Mutations in a minibinder against a DUF1876 family protein

The target is a DUF1876 family protein from Actinomycetota, or possibly one domain of it: MENLSLHPWKLVFETREDEDHCDMVVHLDAGDRSLSGHGRSRRNPTDPSLPQVGEELAAARALHNLANRLADDAWSMIEERQVQSRVVDA

The starting binder has 89 residues: MSEEEIKRYKKYAKIKTLIGMGIIDPSYFSEEEQKEIKRMFEEMPEEALTDPEVRRILREGAREVNKAAEEAINNDESLGNIDIKKLLQ

Modelled complex:
């Protein structure tokens, strides 16, 4: 049986709310690095009896922000290698 | 790339990031500005995919917004406290 090395990435969400808004932070722990995403929404602007809608939208926005930051990190590494590959010693 | 183009790309990256995070809504801008932002967003993603220099500038703009958000949280402040006008200067 092959041993697969598991390197779990963990997400922890933290929320801060006031009367009008929900701020969400999602923290990624990827072992040797960490990164956060941020999102914000009104606290249920169309139906104040459903506060969880604001939290869900803020969380979705935080996840989108985190995904963009991860993609930026990945492209930054790829492009750094491309610059190194284009440097040719004659 | 001209310094003016660099500032333009960075500003639109900041706007895209602020809107995506929900810190501002597109209605923060005038209707004329919204049209220009929409056009720029439609063209900018494809440009970013093909030009590493543009992608670097867009990442720098996004990083400034992300830093402002991190500072607000670290100071126990709302994301609504971010000074948008200063950030978009």
């Amino acid at each position: 049986m092959e041993n697969l090395s598991l390197h779990p990435w963990k997400l922890v969400f933290e929320t801060r709310e006031d009367e009008d808004h929900c701020d969400m932070v999602v923290h990624l722990d990827a072992g040797d690095r960490s990164l956060s995403g941020h999102g914000r929404s009104r606290r249920n602007p169309t139906d104040p009896s459903l506060p969880q809608v604001g939290e869900e939208l803020a969380a979705a926005r935080a996840l989108h922000n985190l995904a963009n930051r991860l993609a930026d990190d990945a492209w930054s590494m790829i492009e750094e290698r491309q610059v190194q590959s284009r440097v040719v010693d004659a | 790339m001209s310094e003016e183009e660099i500032k333009r790309y960075k500003k639109y990256a900041k706007i895209k990031t602020l809107i995506g995070m929900g810190i501002i809504d597109p209605s923060y801008f005038s209707e004329e500005e919204q049209k220009e932002i929409k056009r720029m967003f439609e063209e900018m993603p494809e440009e970013a995919l093909t030009d590493p220099e543009v992608r670097r500038i867009l990442r720098e703009g996004a990083r400034e917004v992300n830093k402002a958000a991190e500072e607000a949280i670290n100071n126990d402040e709302s994301l609504g406290n971010i000074d948008i006008k200063k950030l978009l200067q």

The site spans target strands carrying R16, D23, V25, H38 and R40, and a helical surface carrying N65, R69, D72, S76 and E79. Binder helix 3 runs across both, the loop after it meets the strands, and M21 of helix 1 lies against target H38 and N65. All structures and outcomes here are computed, with no experimental check. Each mutant is compared with the template, the best design at that point.

N66A/A69N/E70M, in helix 3, is predicted to weaken binding greatly. In the template, N66 hydrogen-bonds to target N65, A69 rests on target H38, and E70 forms a salt bridge with target R69. The mutant cannot be placed reliably on the target. Losing two polar partners is a plausible cause, but the mutations cannot be judged separately.

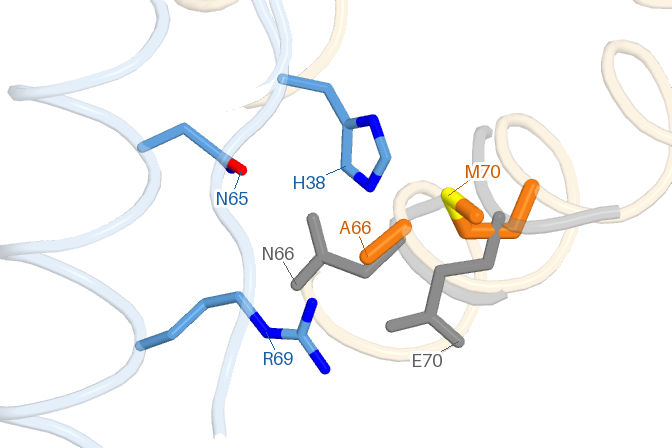
E70M and N66A are overlaid on the template pose near target H38, N65 and R69, with old side chains gray, new ones orange and target residues blue. Only one of the repeated predictions is pictured each time, with dashes for its possible hydrogen bonds; the discussion ignores those that don't recur across predictions.

G22A, in the loop after helix 1, also sharply weakens predicted binding. G22 only grazes target R40 and R61, and the mutant has no dependable pose, so contacts do not explain the loss. The loop may need glycine's small size or backbone freedom.

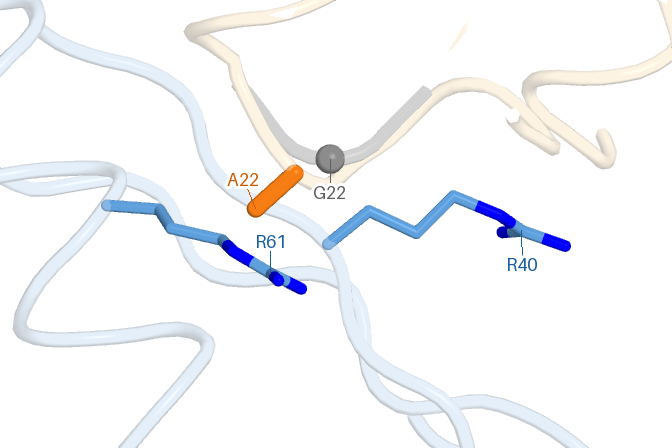
G22A is overlaid on the template pose beside target R40 and R61.

With N66Y alone, binding is expected to be far weaker. The asparagine bonds to target N65 while lying against target R69, whereas the tyrosine's contacts are uncertain. A bulky ring may fit poorly where a short amide sits between helices.

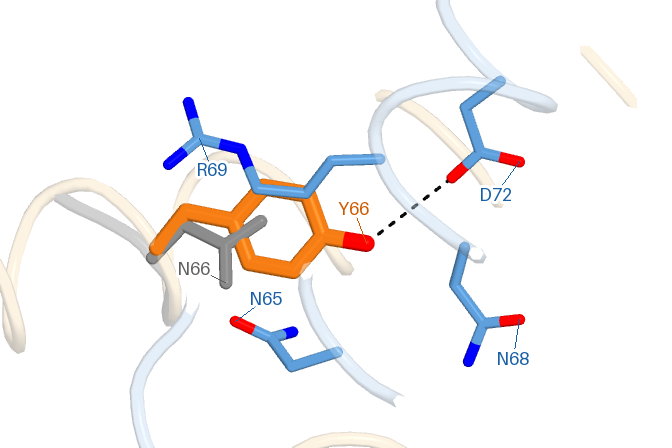
N66Y is shown with target N65, N68, R69 and D72.

E70F is predicted to weaken binding. The glutamate touches target H38 and pairs with target R69. No reliable arrangement emerges for the mutant, but phenylalanine cannot form that salt bridge, which may account for the loss.

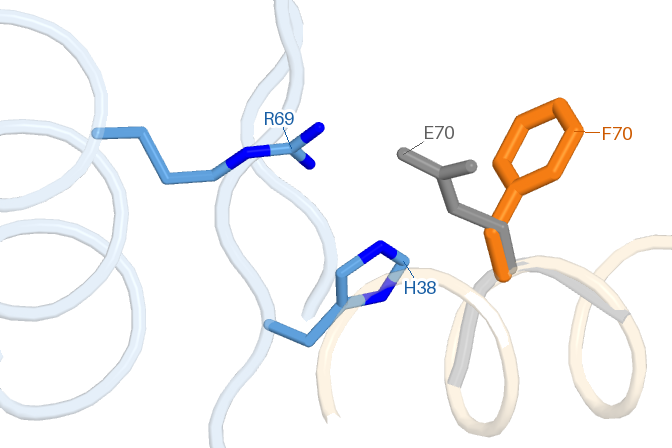
E70F is superimposed on the template pose near target H38 and R69.

For M21E/G22E/R55Y, the prediction is much weaker binding. M21 packs against target H38 and N65 and shares a backbone hydrogen bond with target R40, while R55 in helix 3 pairs with target E79. The mutant's placement is unresolved. Charging a packing position, replacing the glycine and removing a salt bridge could each contribute.

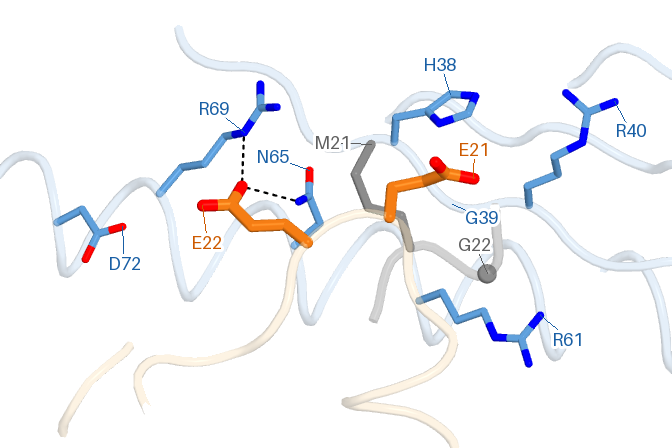
M21E and G22E appear with target H38, G39, R40, R61, N65, R69 and D72.

E70H weakens modelled binding. What replaces the glutamate's contacts with target H38 and R69 is unclear, as the pose is uncertain. Histidine is polar but, like phenylalanine, lacks a negative charge, suggesting that this position prefers an acid.

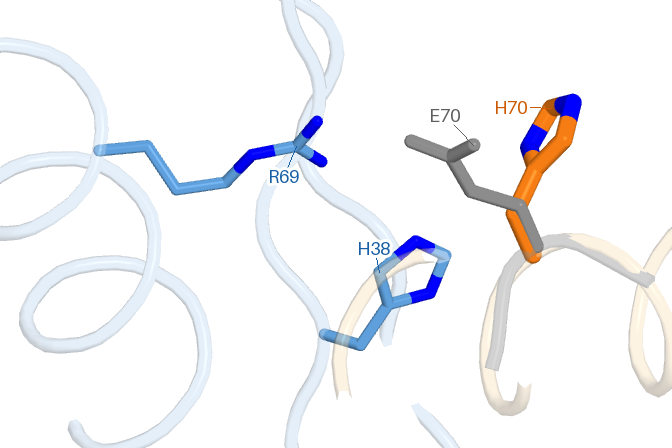
E70H is overlaid on the template pose next to target H38 and R69.

P52N/A62V/L79R is predicted to weaken binding substantially. In helix 3, P52 leans on target E79 and A62 just reaches target D72. Loop residue L79 lies against target D23 and R40, and its backbone bonds to that aspartate. An arginine there might be repelled by target R40, but with combined mutations and no trustworthy pose, the cause remains open.

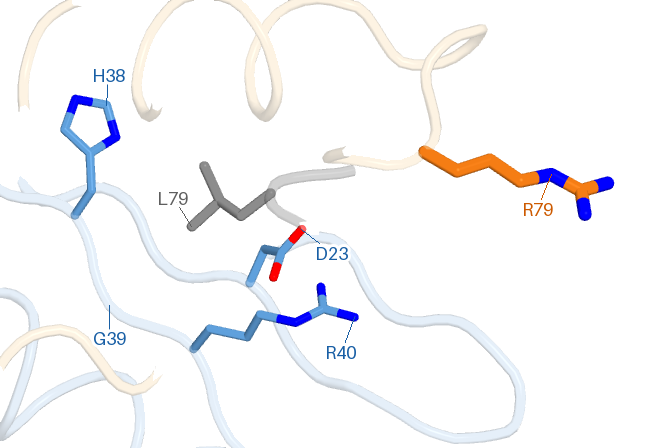
L79R is superimposed on the template pose among target D23, H38, G39 and R40.

R63E, in helix 3, is predicted to strengthen binding. The arginine has no persistent target contact, whereas the glutamate forms a salt bridge with target R69. The charge reversal probably helps by giving that arginine another acidic partner alongside binder E70. This mutant becomes the template.

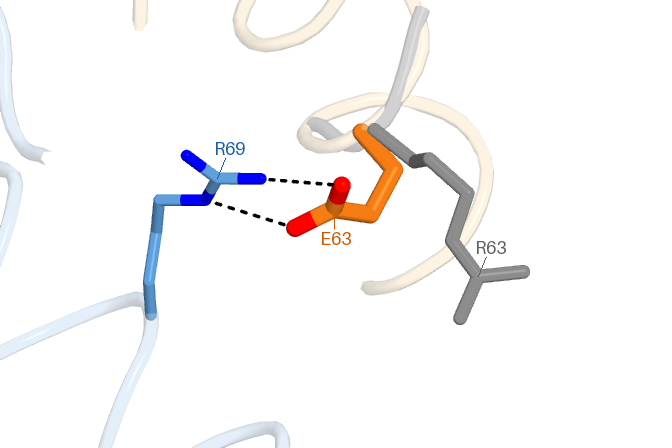
R63E is shown with target R69.

M21I strengthens predicted binding further. Isoleucine keeps the backbone bond to target R40 and the packing against target H38 and N65, and also meets target G39. Its branched, less flexible side chain may fit more snugly against the strand, where glycine leaves the backbone exposed. M21I joins R63E in the template.

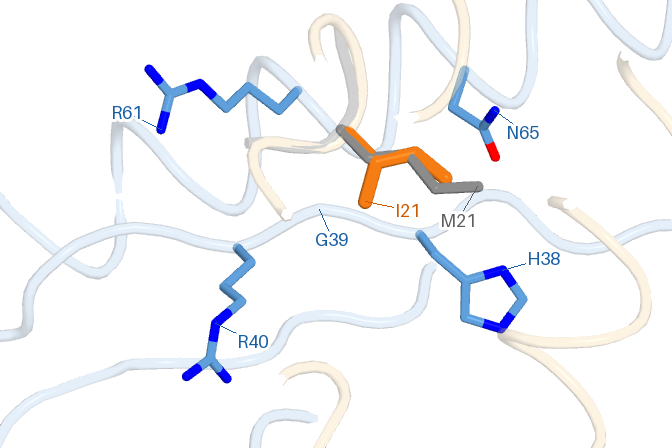
M21I appears with target H38, G39, R40, R61 and N65.

D76V, in the loop after helix 3, brings a large predicted loss of binding. The aspartate holds target R16 through a salt bridge and a backbone hydrogen bond. The mutant has no well-defined placement, perhaps because valine's side chain offers the arginine no polar partner.

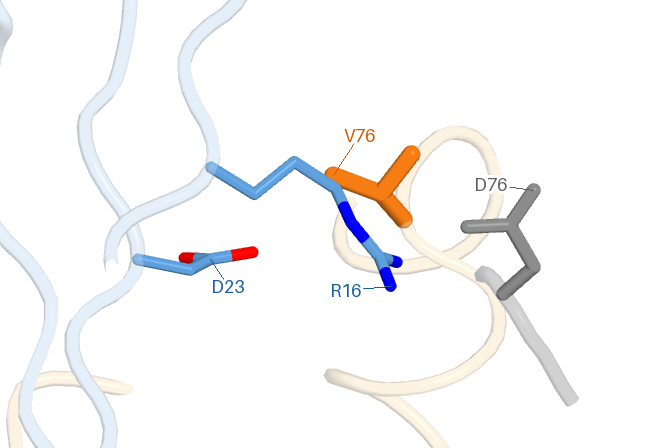
D76V is overlaid on the template pose near target R16 and D23.

D76N leaves predicted binding about the same. Asparagine gives up the salt bridge but still hydrogen-bonds to target R16, and elsewhere binder R55 loses its packing against target E79. Set beside the valine result, this suggests that hydrogen bonding matters more here than charge. The template keeps D76.

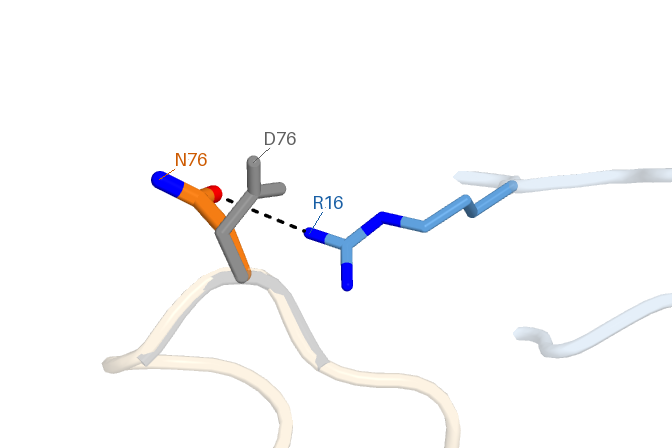
D76N is shown beside target R16.

Binding is expected to weaken markedly with I21Y/A69K/A72F. In the template, I21 and A69 both rest on target H38, and A72 in helix 3 brushes target R16. All the replacements are larger and may crowd the strands, although the mutant's pose is too uncertain to show which is responsible.

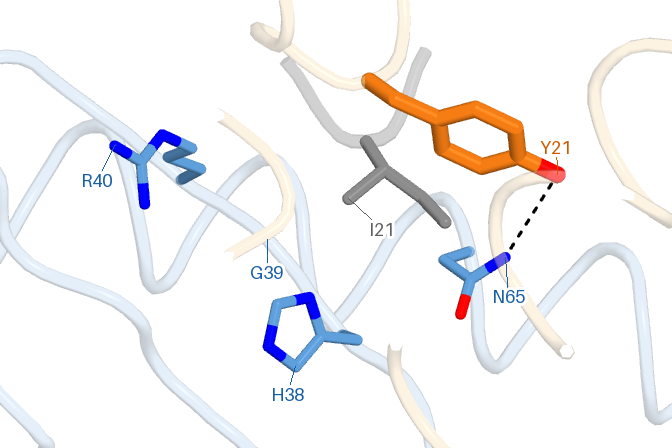
I21Y appears with target H38, G39, R40 and N65.

P45A/E46K/E70D is predicted to strengthen binding. Positions 45 and 46, in helix 2, make no lasting target contact before or after. D70 keeps the salt bridge to target R69 and hydrogen-bonds to target H38, against which the glutamate only packed. Meanwhile, binder P52 and R55 lose packing against target E79, and binder I73 leaves target V25. The shorter acid is a plausible source of the gain, but no mutant isolates it. All three mutations enter the template.

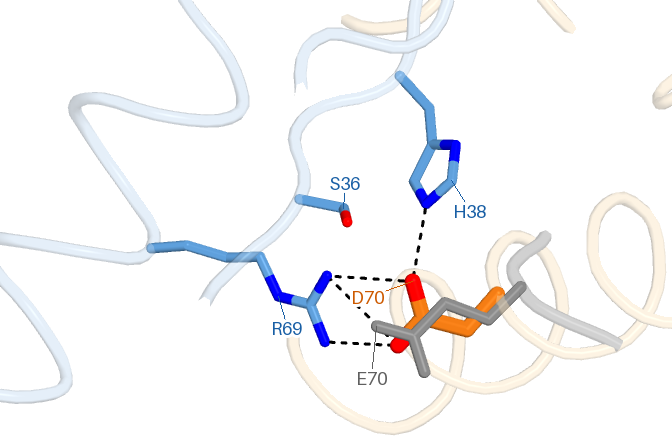
E70D is shown with target S36, H38 and R69.

K16M/I21Q/E63R greatly weakens modelled binding. Binder position 16, in helix 1, has no stable target contact in either form. Q21 retains the backbone bond to target R40 and contact with target N65, but loses target H38 and G39. The restored R63 trades target R69 for a salt bridge to target D72 and a hydrogen bond to target S76, and binder I73 shifts from target H38 to V25. The new bonds apparently do not make up for replacing two favorable residues.

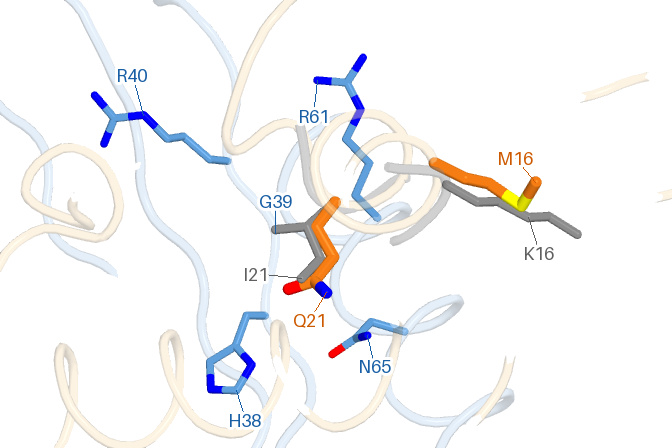
I21Q and K16M appear with target H38, G39, R40, R61 and N65.

L79W is expected to weaken binding. Tryptophan keeps the leucine's packing against target D23 and R40 and spreads onto target V25, H38 and G39. However, the backbone bond to target D23 disappears, and binder I73 again moves from target H38 to V25. The ring may gain its wider contact by displacing the loop.

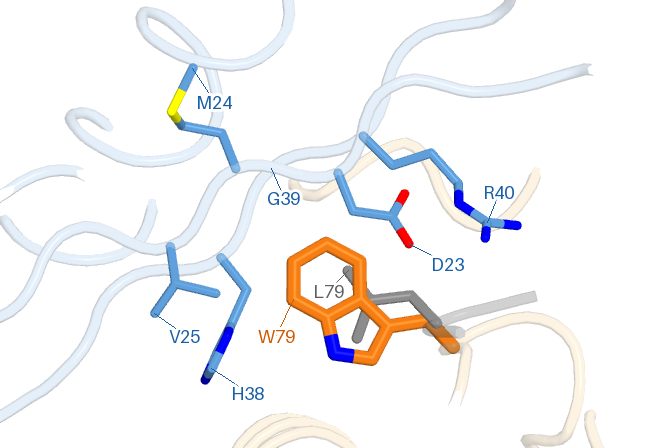
L79W is shown among target D23, M24, V25, H38, G39 and R40.

For E63D/N66Y/D70K, predicted binding is far weaker. D63 loses the salt bridge to target R69, perhaps because it is too short. K70 loses its predecessor's bridge to the same arginine and scarcely reaches target H38. Y66 preserves the contacts with target N65 and R69, so tyrosine can be accommodated, despite faring poorly alone. Binder R59 also loses its bridge to target E79, and I73 slips from target H38 to V25. The lost charge pairs probably contribute, though no single mutation can be blamed.

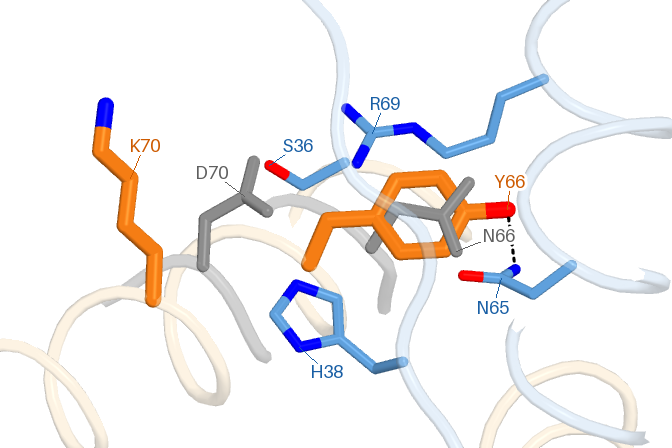
N66Y and D70K appear with target S36, H38, N65 and R69.

The best design carries M21I/P45A/E46K/R63E/E70D, has a confidently modelled interface, and is predicted to bind far better than the start: MSEEEIKRYKKYAKIKTLIGIGIIDPSYFSEEEQKEIKRMFEEMAKEALTDPEVRRILREGAEEVNKAADEAINNDESLGNIDIKKLLQ

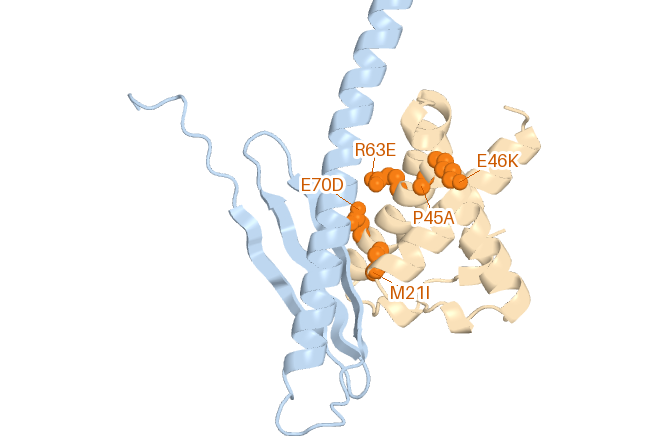
The final complex is shown with the target pale blue, the binder pale orange and side chains that differ from the start as orange spheres.

The predictions favor a binder that places acids around target R69 and compact side chains against target H38. Glutamate suits binder position 63, and aspartate at 70 reaches both target residues. Isoleucine is preferred at 21, where it packs along the strand and its backbone bonds to target R40, with glycine beside it at 22. Binder A69 and I73 complete the packing on target H38, and N66 bonds to target N65. At one end of the site, binder R55 and R59 pair with target E79. At the other, the loop presents aspartate or asparagine at 76 to target R16, S78 to target R40, and L79 to target D23 and R40.

The predictions disfavor alanine at 22, valine at 76, aromatic rings at 66 or 79, and loss of the acid at 70. Polar or bulky residues at 21 and larger ones at 69 also look unfavorable, although that evidence comes only from combined mutations.